# Substitutions in a minibinder against a DsbD N-terminal domain-containing protein

The starting design was a 73-residue minibinder, modelled against a thiol:disulfide interchange protein DsbD N-terminal domain-containing protein from Flavobacteriaceae.

Target sequence: MSFYNIIWCLLFSLLCCQQKQFVRLVDDDIKINKQDEVISITIPFEILEGYHIQALSETLDNLIPTEITFDPPYGSHVIKYEFVNVHYDTVILNKITHRVLSKEFDVIVTLKYDRDVEHKNLKLEGNLYYQTCNDRQCFFPRMYSFGVTF

Starting binder sequence: QELADFFTPDYLRDQYDSPSENAFYIPGKPFTAEELRRLIRAIEELKREDKENAGDFEFWQRHLERRLRKLEQ

Predicted starting complex, target first:
């Protein structure tokens, strides 16, 4: 790699280091509960301090509610999921009161395996879709892709 | 200067890179069907141009299309 290519790669890396996500999966707090062919995964998320995301239901304004989807491994399917340990908060934007999520929340997803299929190093993939605001403004909607090995 | 001028690809691209935009989050004022169509068209162009963020734009587009369908019922 030439000297010019090294400089170009460094400049490109700096341009790609903008704020992308306002939530993160807390890897150390993932809980996995296996009973027979049923697996319950608790997926903890943190919301960046000073920010809030839209609640789970549509509001009267143009803000977009939080959604989540899963892509389960072959030989399994999602039975159900739910948001738990949700911290509701209230913010005022442009004189309008909004119910938002702040700090953290968990998602518990329940999977079921086919009895005759065994898999090692399985991975549950998913996408959290959300829209963030701080106390003064809102940001473009985001898709946060994540994976949980179980 | 029409409100629809804020729903152009160039304006949205500039505001996406600098997240201090006000046009998208006007609380308490629902978009009209014409405004939704213009916004959806601009998002479709951004989605084609910016593959890295296509998931964000697809999520936004899906929501706006849902709202447009409700208005046209």
């Amino acid at each position: 790699m030439s000297f010019y290519n090294i400089i170009w790669c460094l400049l490109f890396s700096l341009l790609c280091c903008q704020q992308k996500q306002f939530v993160r999966l807390v890897d150390d707090d993932i809980k996995i509960n296996k009973q027979d062919e049923v697996i319950s995964i608790t997926i903890p998320f943190e919301i960046l301090e000073g920010y809030h995301i839209q609640a789970l239901s549509e509001t009267l304004d143009n803000l977009i509610p939080t959604e989540i989807t899963f892509d389960p491994p072959y030989g399994s399917h999602v039975i159900k999921y739910e948001f738990v340990n949700v911290h509701y908060d209230t913010v005022i934007l442009n004189k309008i009161t909004h119910r938002v999520l702040s700090k953290e929340f968990d998602v518990i997803v329940t999977l079921k395996y086919d009895r005759d299929v065994e898999h090692k190093n399985l991975k549950l993939e998913g996408n959290l879709y959300y829209q963030t605001c701080n106390d003064r403004q809102c940001f473009f909607p985001r898709m946060y892709s994540f994976g949980v090995t179980f | 200067q029409e409100l629809a001028d804020f729903f152009t690809p160039d304006y949205l691209r500039d505001q996406y890179d600098s997240p201090s935009e006000n046009a998208f989050y006007i609380p308490g004022k629902p978009f009209t069907a014409e405004e939704l169509r213009r916004l959806i068209r601009a998002i479709e162009e951004l989605k084609r141009e910016d593959k890295e963020n296509a998931g964000d734009f697809e999520f936004w587009q899906r929501h706006l299309e849902r709202r447009l369908r409700k208005l046209e019922q």

The binder's fourth helix formed most of the interface. Its Phe57, Phe59 and Trp60 covered a patch including target Ile64, Tyr129, Tyr130, Phe140 and Pro141, while its Asp56, Arg62, Arg66 and Lys70 formed salt bridges. From the second helix, Tyr16 lay against target Phe140 and Arg142, and the following loop reached target Asn62, Asn94, Cys138 and Phe139.

All structures and outcomes here were predicted computationally, and none was tested experimentally. Each round altered the best design so far, called the parent. Residues belong to the binder unless marked as the target's.

## Round 1

Leu12Tyr, Asp17Gly and Lys29Ala sharply reduced predicted binding. Leu12 had grazed target Phe140, and Lys29 had hydrogen-bonded to target Asn62 through the backbone. The variant could not be placed reliably, leaving the cause unresolved.

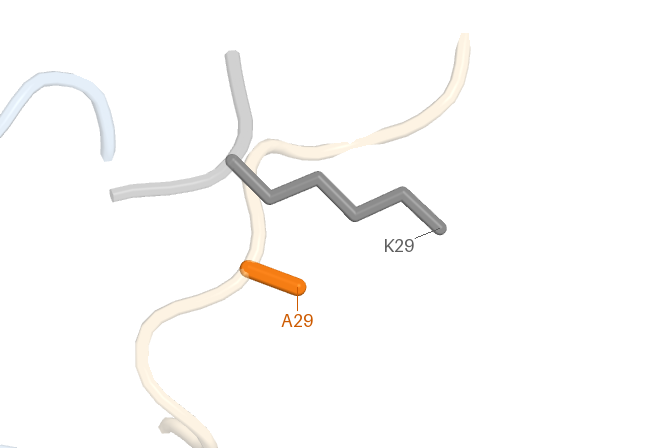
Lys29Ala, with no target residue close enough to draw; close-ups show old side chains in gray, new ones in orange and target residues in blue. Each close-up shows one of several predicted models, with close polar atoms joined by dashes; a bond that most other predictions lack is treated as absent in the text.

## Round 2

Leu12Tyr with His63Met also ranked far worse. His63 had rested against target Ile64, and again no dependable complex emerged. The shared tyrosine may have been too bulky, but it was never tested alone.

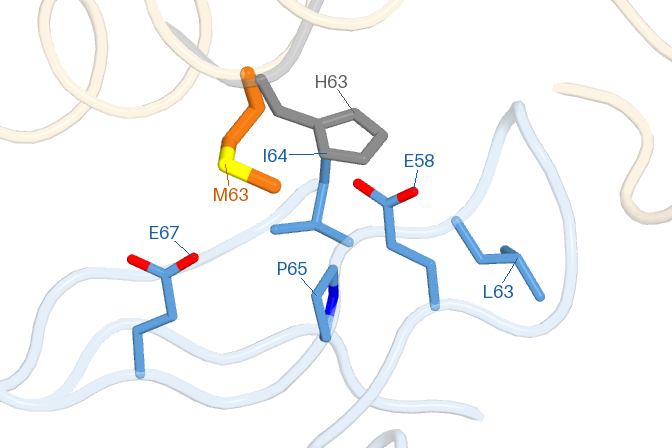
His63Met near target Leu63, Ile64, Pro65 and Glu67.

## Round 3

Leu12Trp and Arg62Ile were predicted to weaken binding. Tryptophan made fuller contact with target Phe140, but isoleucine could not retain the salt bridge to target Glu67. Losing that charge pair may have outweighed the added packing.

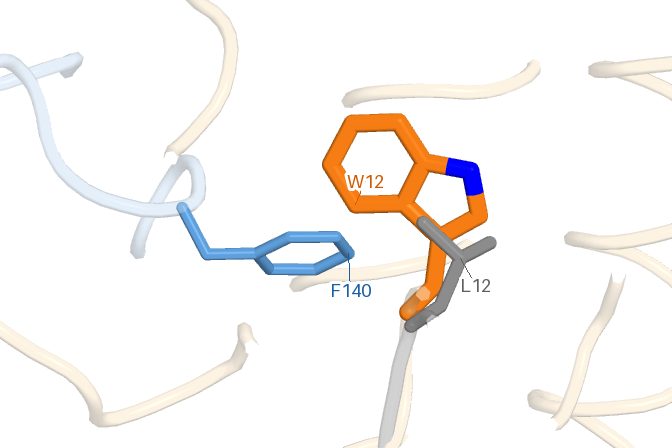
Leu12Trp beside target Phe140.

## Round 4

With Tyr16Arg, Ser20Asp and Phe59Leu, the modelled interaction became much weaker, and the binder's placement was uncertain. Two well-connected rings had gone at once: Tyr16 from target Phe140 and Arg142, and Phe59 from target Ile64, Tyr129, Tyr130 and Pro141. Either loss could have mattered.

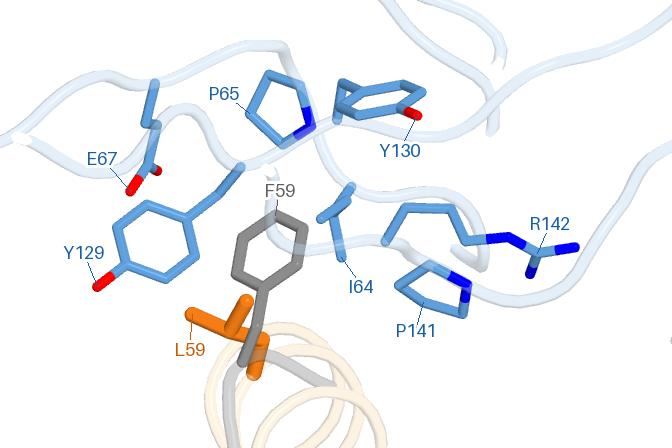
Phe59Leu among target Ile64, Glu67, Tyr129, Tyr130 and Pro141.

## Round 5

Leu12Val, Tyr16Met and Asp56Glu ranked worse. Val12 and Met16 both met target Phe140, but Tyr16's contacts with target Lys20 and Arg142 disappeared. Glu56 lay against target Met143 without aspartate's salt bridge or hydrogen bond. Phe59 also lost several partners, suggesting that the fourth helix sat less snugly.

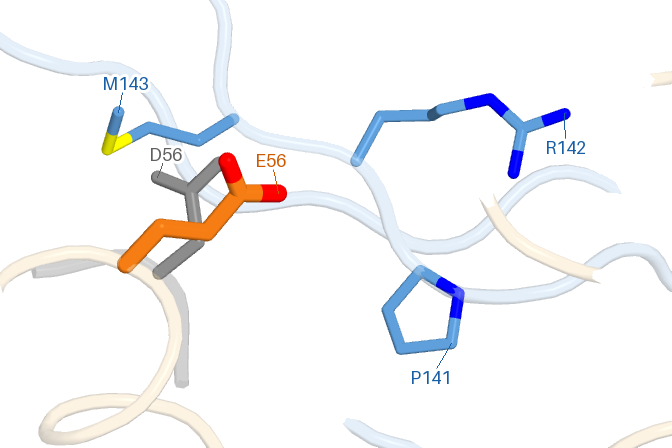
Asp56Glu near target Pro141, Arg142 and Met143, with the old binder overlaid on the new pose.

## Round 6

Asp56Ser and Trp60Leu improved predicted binding, and this variant became the parent. Serine gave up the salt bridge to target Lys20 but kept the hydrogen bond to the backbone of target Met143. Leucine remained against target Phe140 and Pro141 while releasing target Ile64. Tyr16 gained a backbone hydrogen bond to target Arg142, so the smaller side chains perhaps let the binder settle more closely.

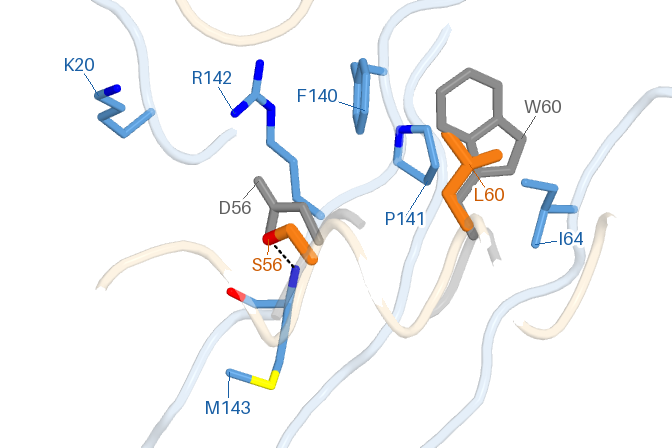
Asp56Ser and Trp60Leu with target Lys20, Ile64 and Phe140 to Met143.

## Round 7

The predicted effect of Leu12Phe, Phe57Leu and Leu60Val was strongly negative. All three still touched target Phe140, and Val60 also reached target Ile64. Tyr16's packing against target Arg142 and Pro19's against target Phe22 were lost, but the contacts hardly explained so large a decline.

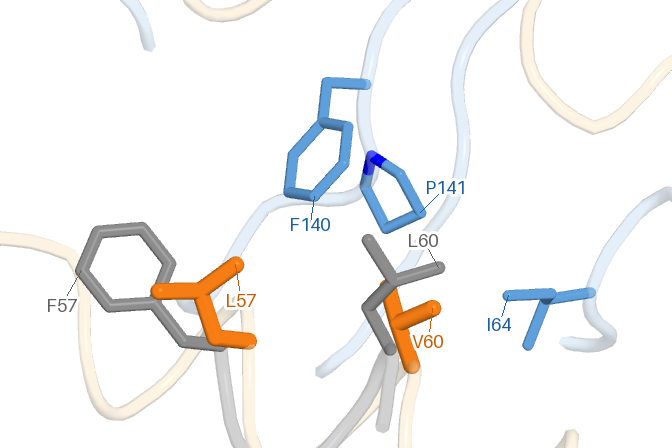
Leu60Val and Phe57Leu beside target Ile64, Phe140 and Pro141.

## Round 8

Gln15Gly with Pro27Phe reduced predicted binding. Residue 27 left target Leu93 for target Ile64 and Phe140, and the binder repositioned, breaking the contacts of Phe24 with target Phe140 and Tyr25 with target Asn62. Gln15 had only skimmed the target, but glycine may have destabilized its helix.

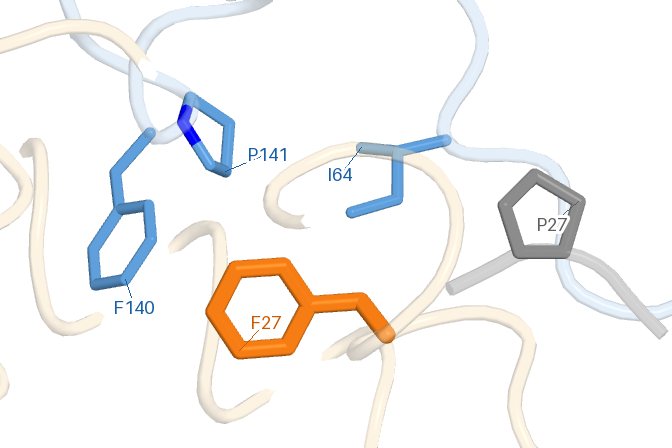
Pro27Phe near target Ile64, Phe140 and Pro141, with the old binder overlaid on the new pose.

## Round 9

Pro27Leu, Phe59Leu and Arg67Pro ranked far worse, yielding no trustworthy binding arrangement. Phe59's ring was again removed from its hydrophobic patch. Proline also replaced an arginine that had hydrogen-bonded to the backbone of target Asp61, and it probably disturbed the fourth helix.

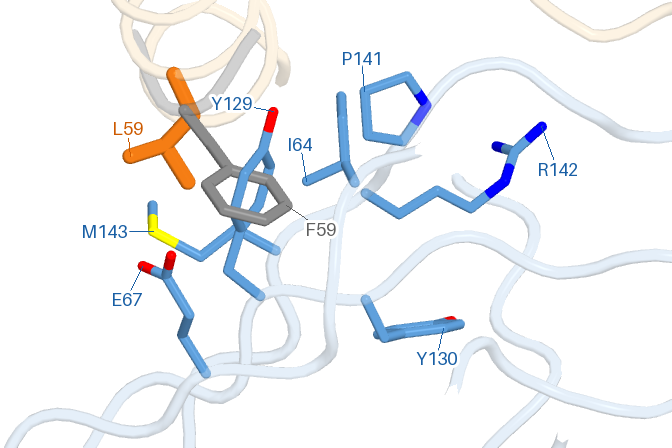
Phe59Leu amid target Ile64, Glu67, Tyr129, Tyr130 and Pro141.

## Round 10

Asp10Glu and Glu45Arg left predicted binding essentially unchanged, and the parent was retained. Neither helical position engaged the target consistently before or after, which probably explains why even a charge reversal was tolerated.

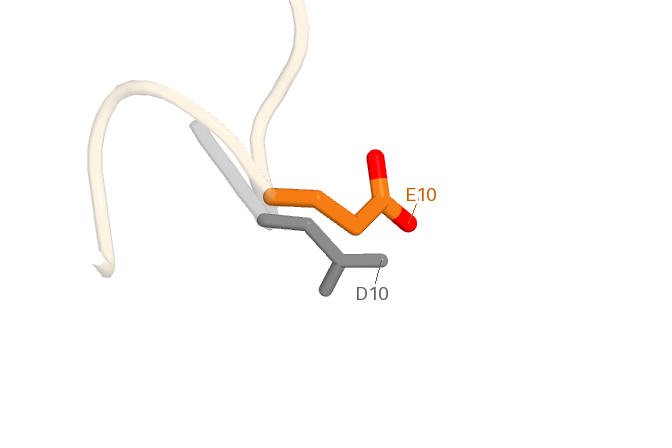
Asp10Glu, with no target residue within drawing range.

## Round 11

Ile26Gln, Pro27Phe and Leu60Phe were predicted to strengthen binding and were carried forward. Phe27 lay against target Phe139 and Phe140, while Phe60 added target Ile64 to leucine's contacts, plausibly extending an aromatic cluster around target Phe140. Gln26 found no regular partner, but Gly28 gained a backbone hydrogen bond to target Asn62. The contrast with round 8 suggested that Phe27's value depended on the accompanying substitutions.

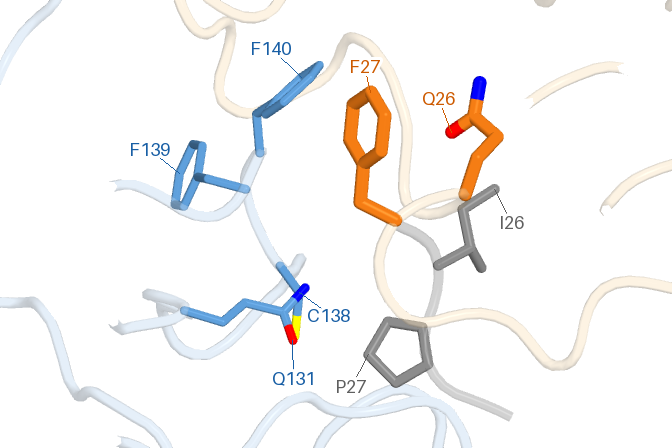
Pro27Phe and Ile26Gln near target Gln131, Cys138, Phe139 and Phe140, with the old binder overlaid on the new pose.

## Round 12

The modelled interaction weakened with Asp17Gly, Phe27Tyr and Lys70Arg. In an altered binding orientation, Tyr27 left the target's phenylalanines for target Leu93, Cys133 and Cys138, and hydrogen-bonded to target His98. Its hydroxyl may have favored this different site. Arg70 paired with target Glu58 instead of target Asp61, and Phe57 lost target Phe140.

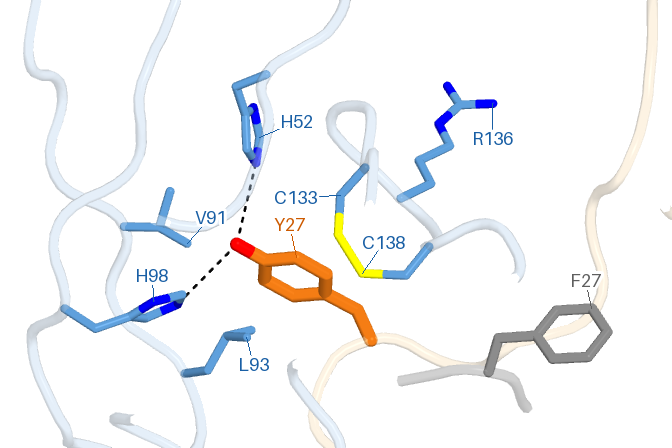
Phe27Tyr near target Leu93, His98, Cys133 and Cys138, with the old binder overlaid on the new pose.

## Round 13

Gln15Asp, Asp17Thr and Ala23Thr greatly reduced predicted binding. These positions had been marginal to the interface, yet the binder moved, and both Leu12 and Tyr16 lost target Phe140. The effect was probably indirect, acting through the second helix and its loop.

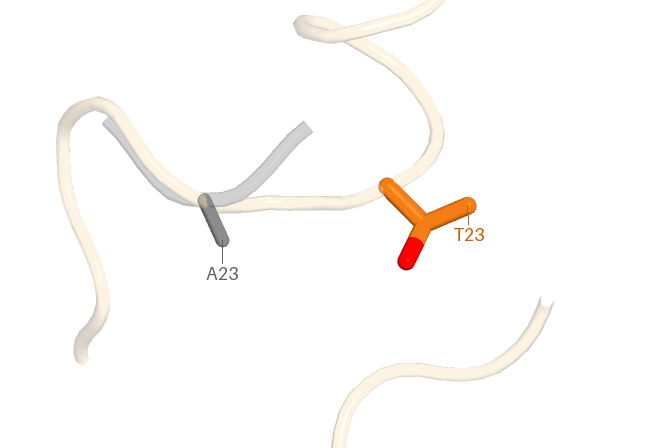
Ala23Thr, with the old binder overlaid on the new pose and no target residue near enough to show.

## Round 14

Tyr16Arg with Lys29Gln ranked far worse. Arg16 merely brushed target Gln19, losing tyrosine's packing against target Phe140 and Arg142 and its backbone hydrogen bond. Repulsion from target Arg142 may have contributed. Residue 29 remained peripheral, making position 16 the likelier cause.

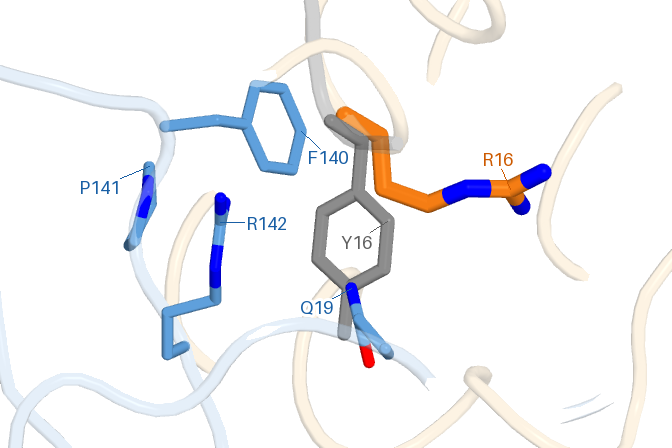
Tyr16Arg near target Gln19, Phe140, Pro141 and Arg142.

## Round 15

For Asp17Gly and Lys29Glu, the predicted effect was negative. Both positions touched the target only lightly before and after. Phe57 lost target Phe140 while contacts formed elsewhere, so the interface offered no clear explanation.

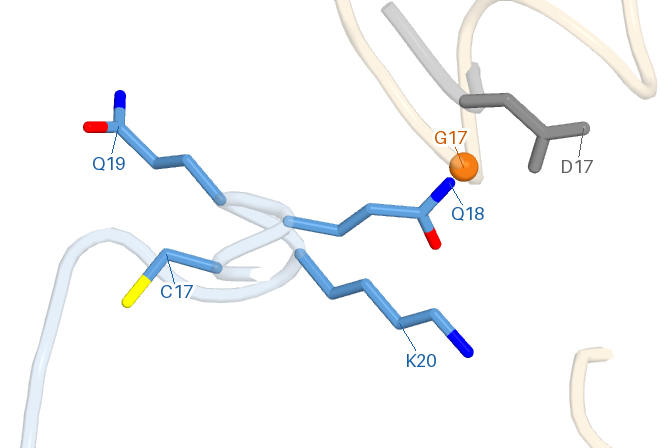
Asp17Gly beside target Cys17, Gln18, Gln19 and Lys20.

## Round 16

Asp17Trp and Phe27Asp were predicted to weaken binding greatly. Trp17 gained no substantial contact, and Asp27 left target Phe139 and Phe140 as the binder reoriented. Tyr16 also lost target Arg142. A small charged side chain was probably a poor replacement for a ring on this nonpolar surface.

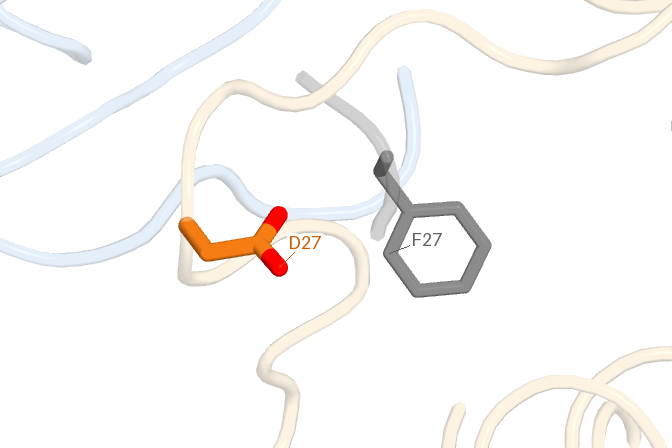
Phe27Asp, with the old binder overlaid on the new pose and no target residue close enough to draw.

## Round 17

Phe24Leu and Tyr25Phe ranked about level with the parent and were not kept. Residue 24 stayed clear of the target, whereas Phe25 newly lay along target Cys138 to Pro141. That gain may have been offset by losing Gly28's hydrogen bond to target Asn62 and Lys70's salt bridge to target Asp61.

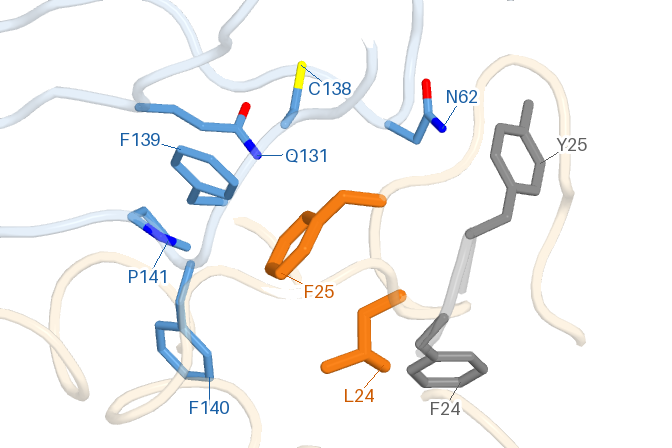
Tyr25Phe and Phe24Leu near target Asn62, Gln131 and Cys138 to Pro141, with the old binder overlaid on the new pose.

## Round 18

Asp14Glu and Phe24Pro improved predicted binding, giving a new parent. Neither position contacted the target consistently, but Glu21 gained hydrogen bonds to target Tyr51 and Asn134, and Pro19 met target Lys20. Proline may have stiffened the loop in a useful shape, or glutamate may have stabilized the second helix.

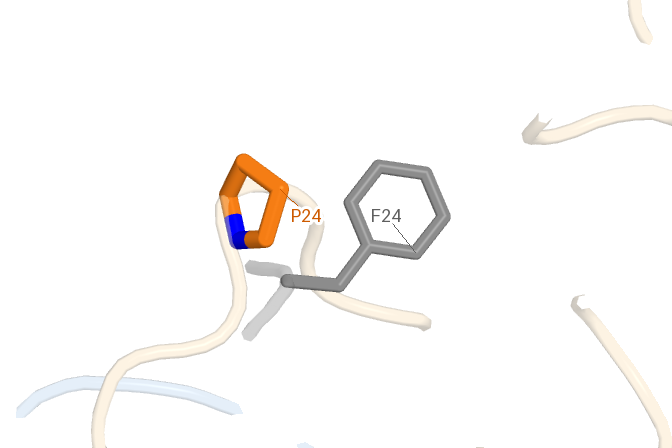
Phe24Pro, with the old binder overlaid on the new pose and no target residue in range.

## Round 19

Tyr16Met with Ser56Met ranked worse. Met16 kept target Phe140 and the backbone hydrogen bond to target Arg142, but lost the ring's packing against target Gln19 and Arg142 and its hydrogen bond to the former. Met56 touched more of the target but forfeited the hydrogen bond to the backbone of target Met143. The added bulk apparently did not compensate.

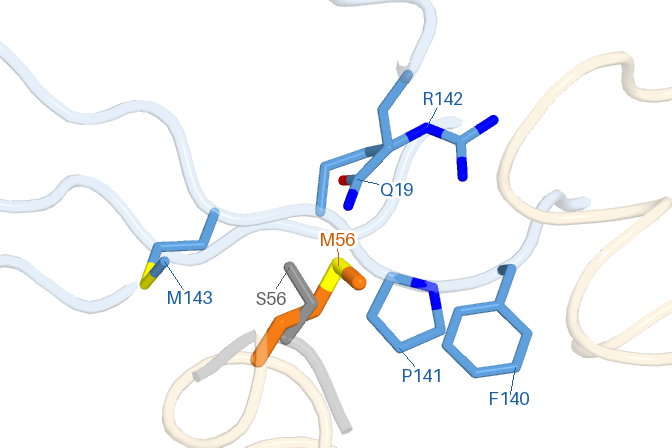
Ser56Met among target Gln19, Phe140, Pro141, Arg142 and Met143.

## The final design and what the target favors

The best design came from round 18 and ranked far better than the start, with a confidently predicted interface. It carried Asp14Glu, Phe24Pro, Ile26Gln, Pro27Phe, Asp56Ser and Trp60Phe.

Final binder sequence: QELADFFTPDYLREQYDSPSENAPYQFGKPFTAEELRRLIRAIEELKREDKENAGSFEFFQRHLERRLRKLEQ

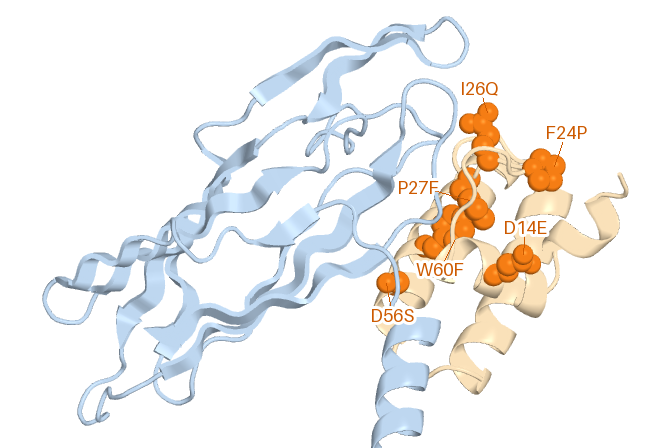
The final complex, with the target in pale blue, the binder in pale orange and side chains that differ from the start as orange spheres.

The predictions favored a hydrophobic cluster around target Phe140, built from Leu12, Tyr16, Phe27, Phe57 and Phe60, with Phe59 covering target Ile64, Tyr129, Tyr130 and Pro141. At the margins, they favored a small hydrogen-bonding residue at 56 for the backbone of target Met143, arginine at 62 opposite target Glu67, and a loop presenting Glu21 to target Tyr51 and Asn134.

Because substitutions always came in groups, individual preferences remain inferences. The predictions argued against replacing Leu12, removing the rings at 16, 57 or 59, placing a charge or hydroxyl at 27, lengthening residue 56, and introducing glycine or proline into the contacting helices.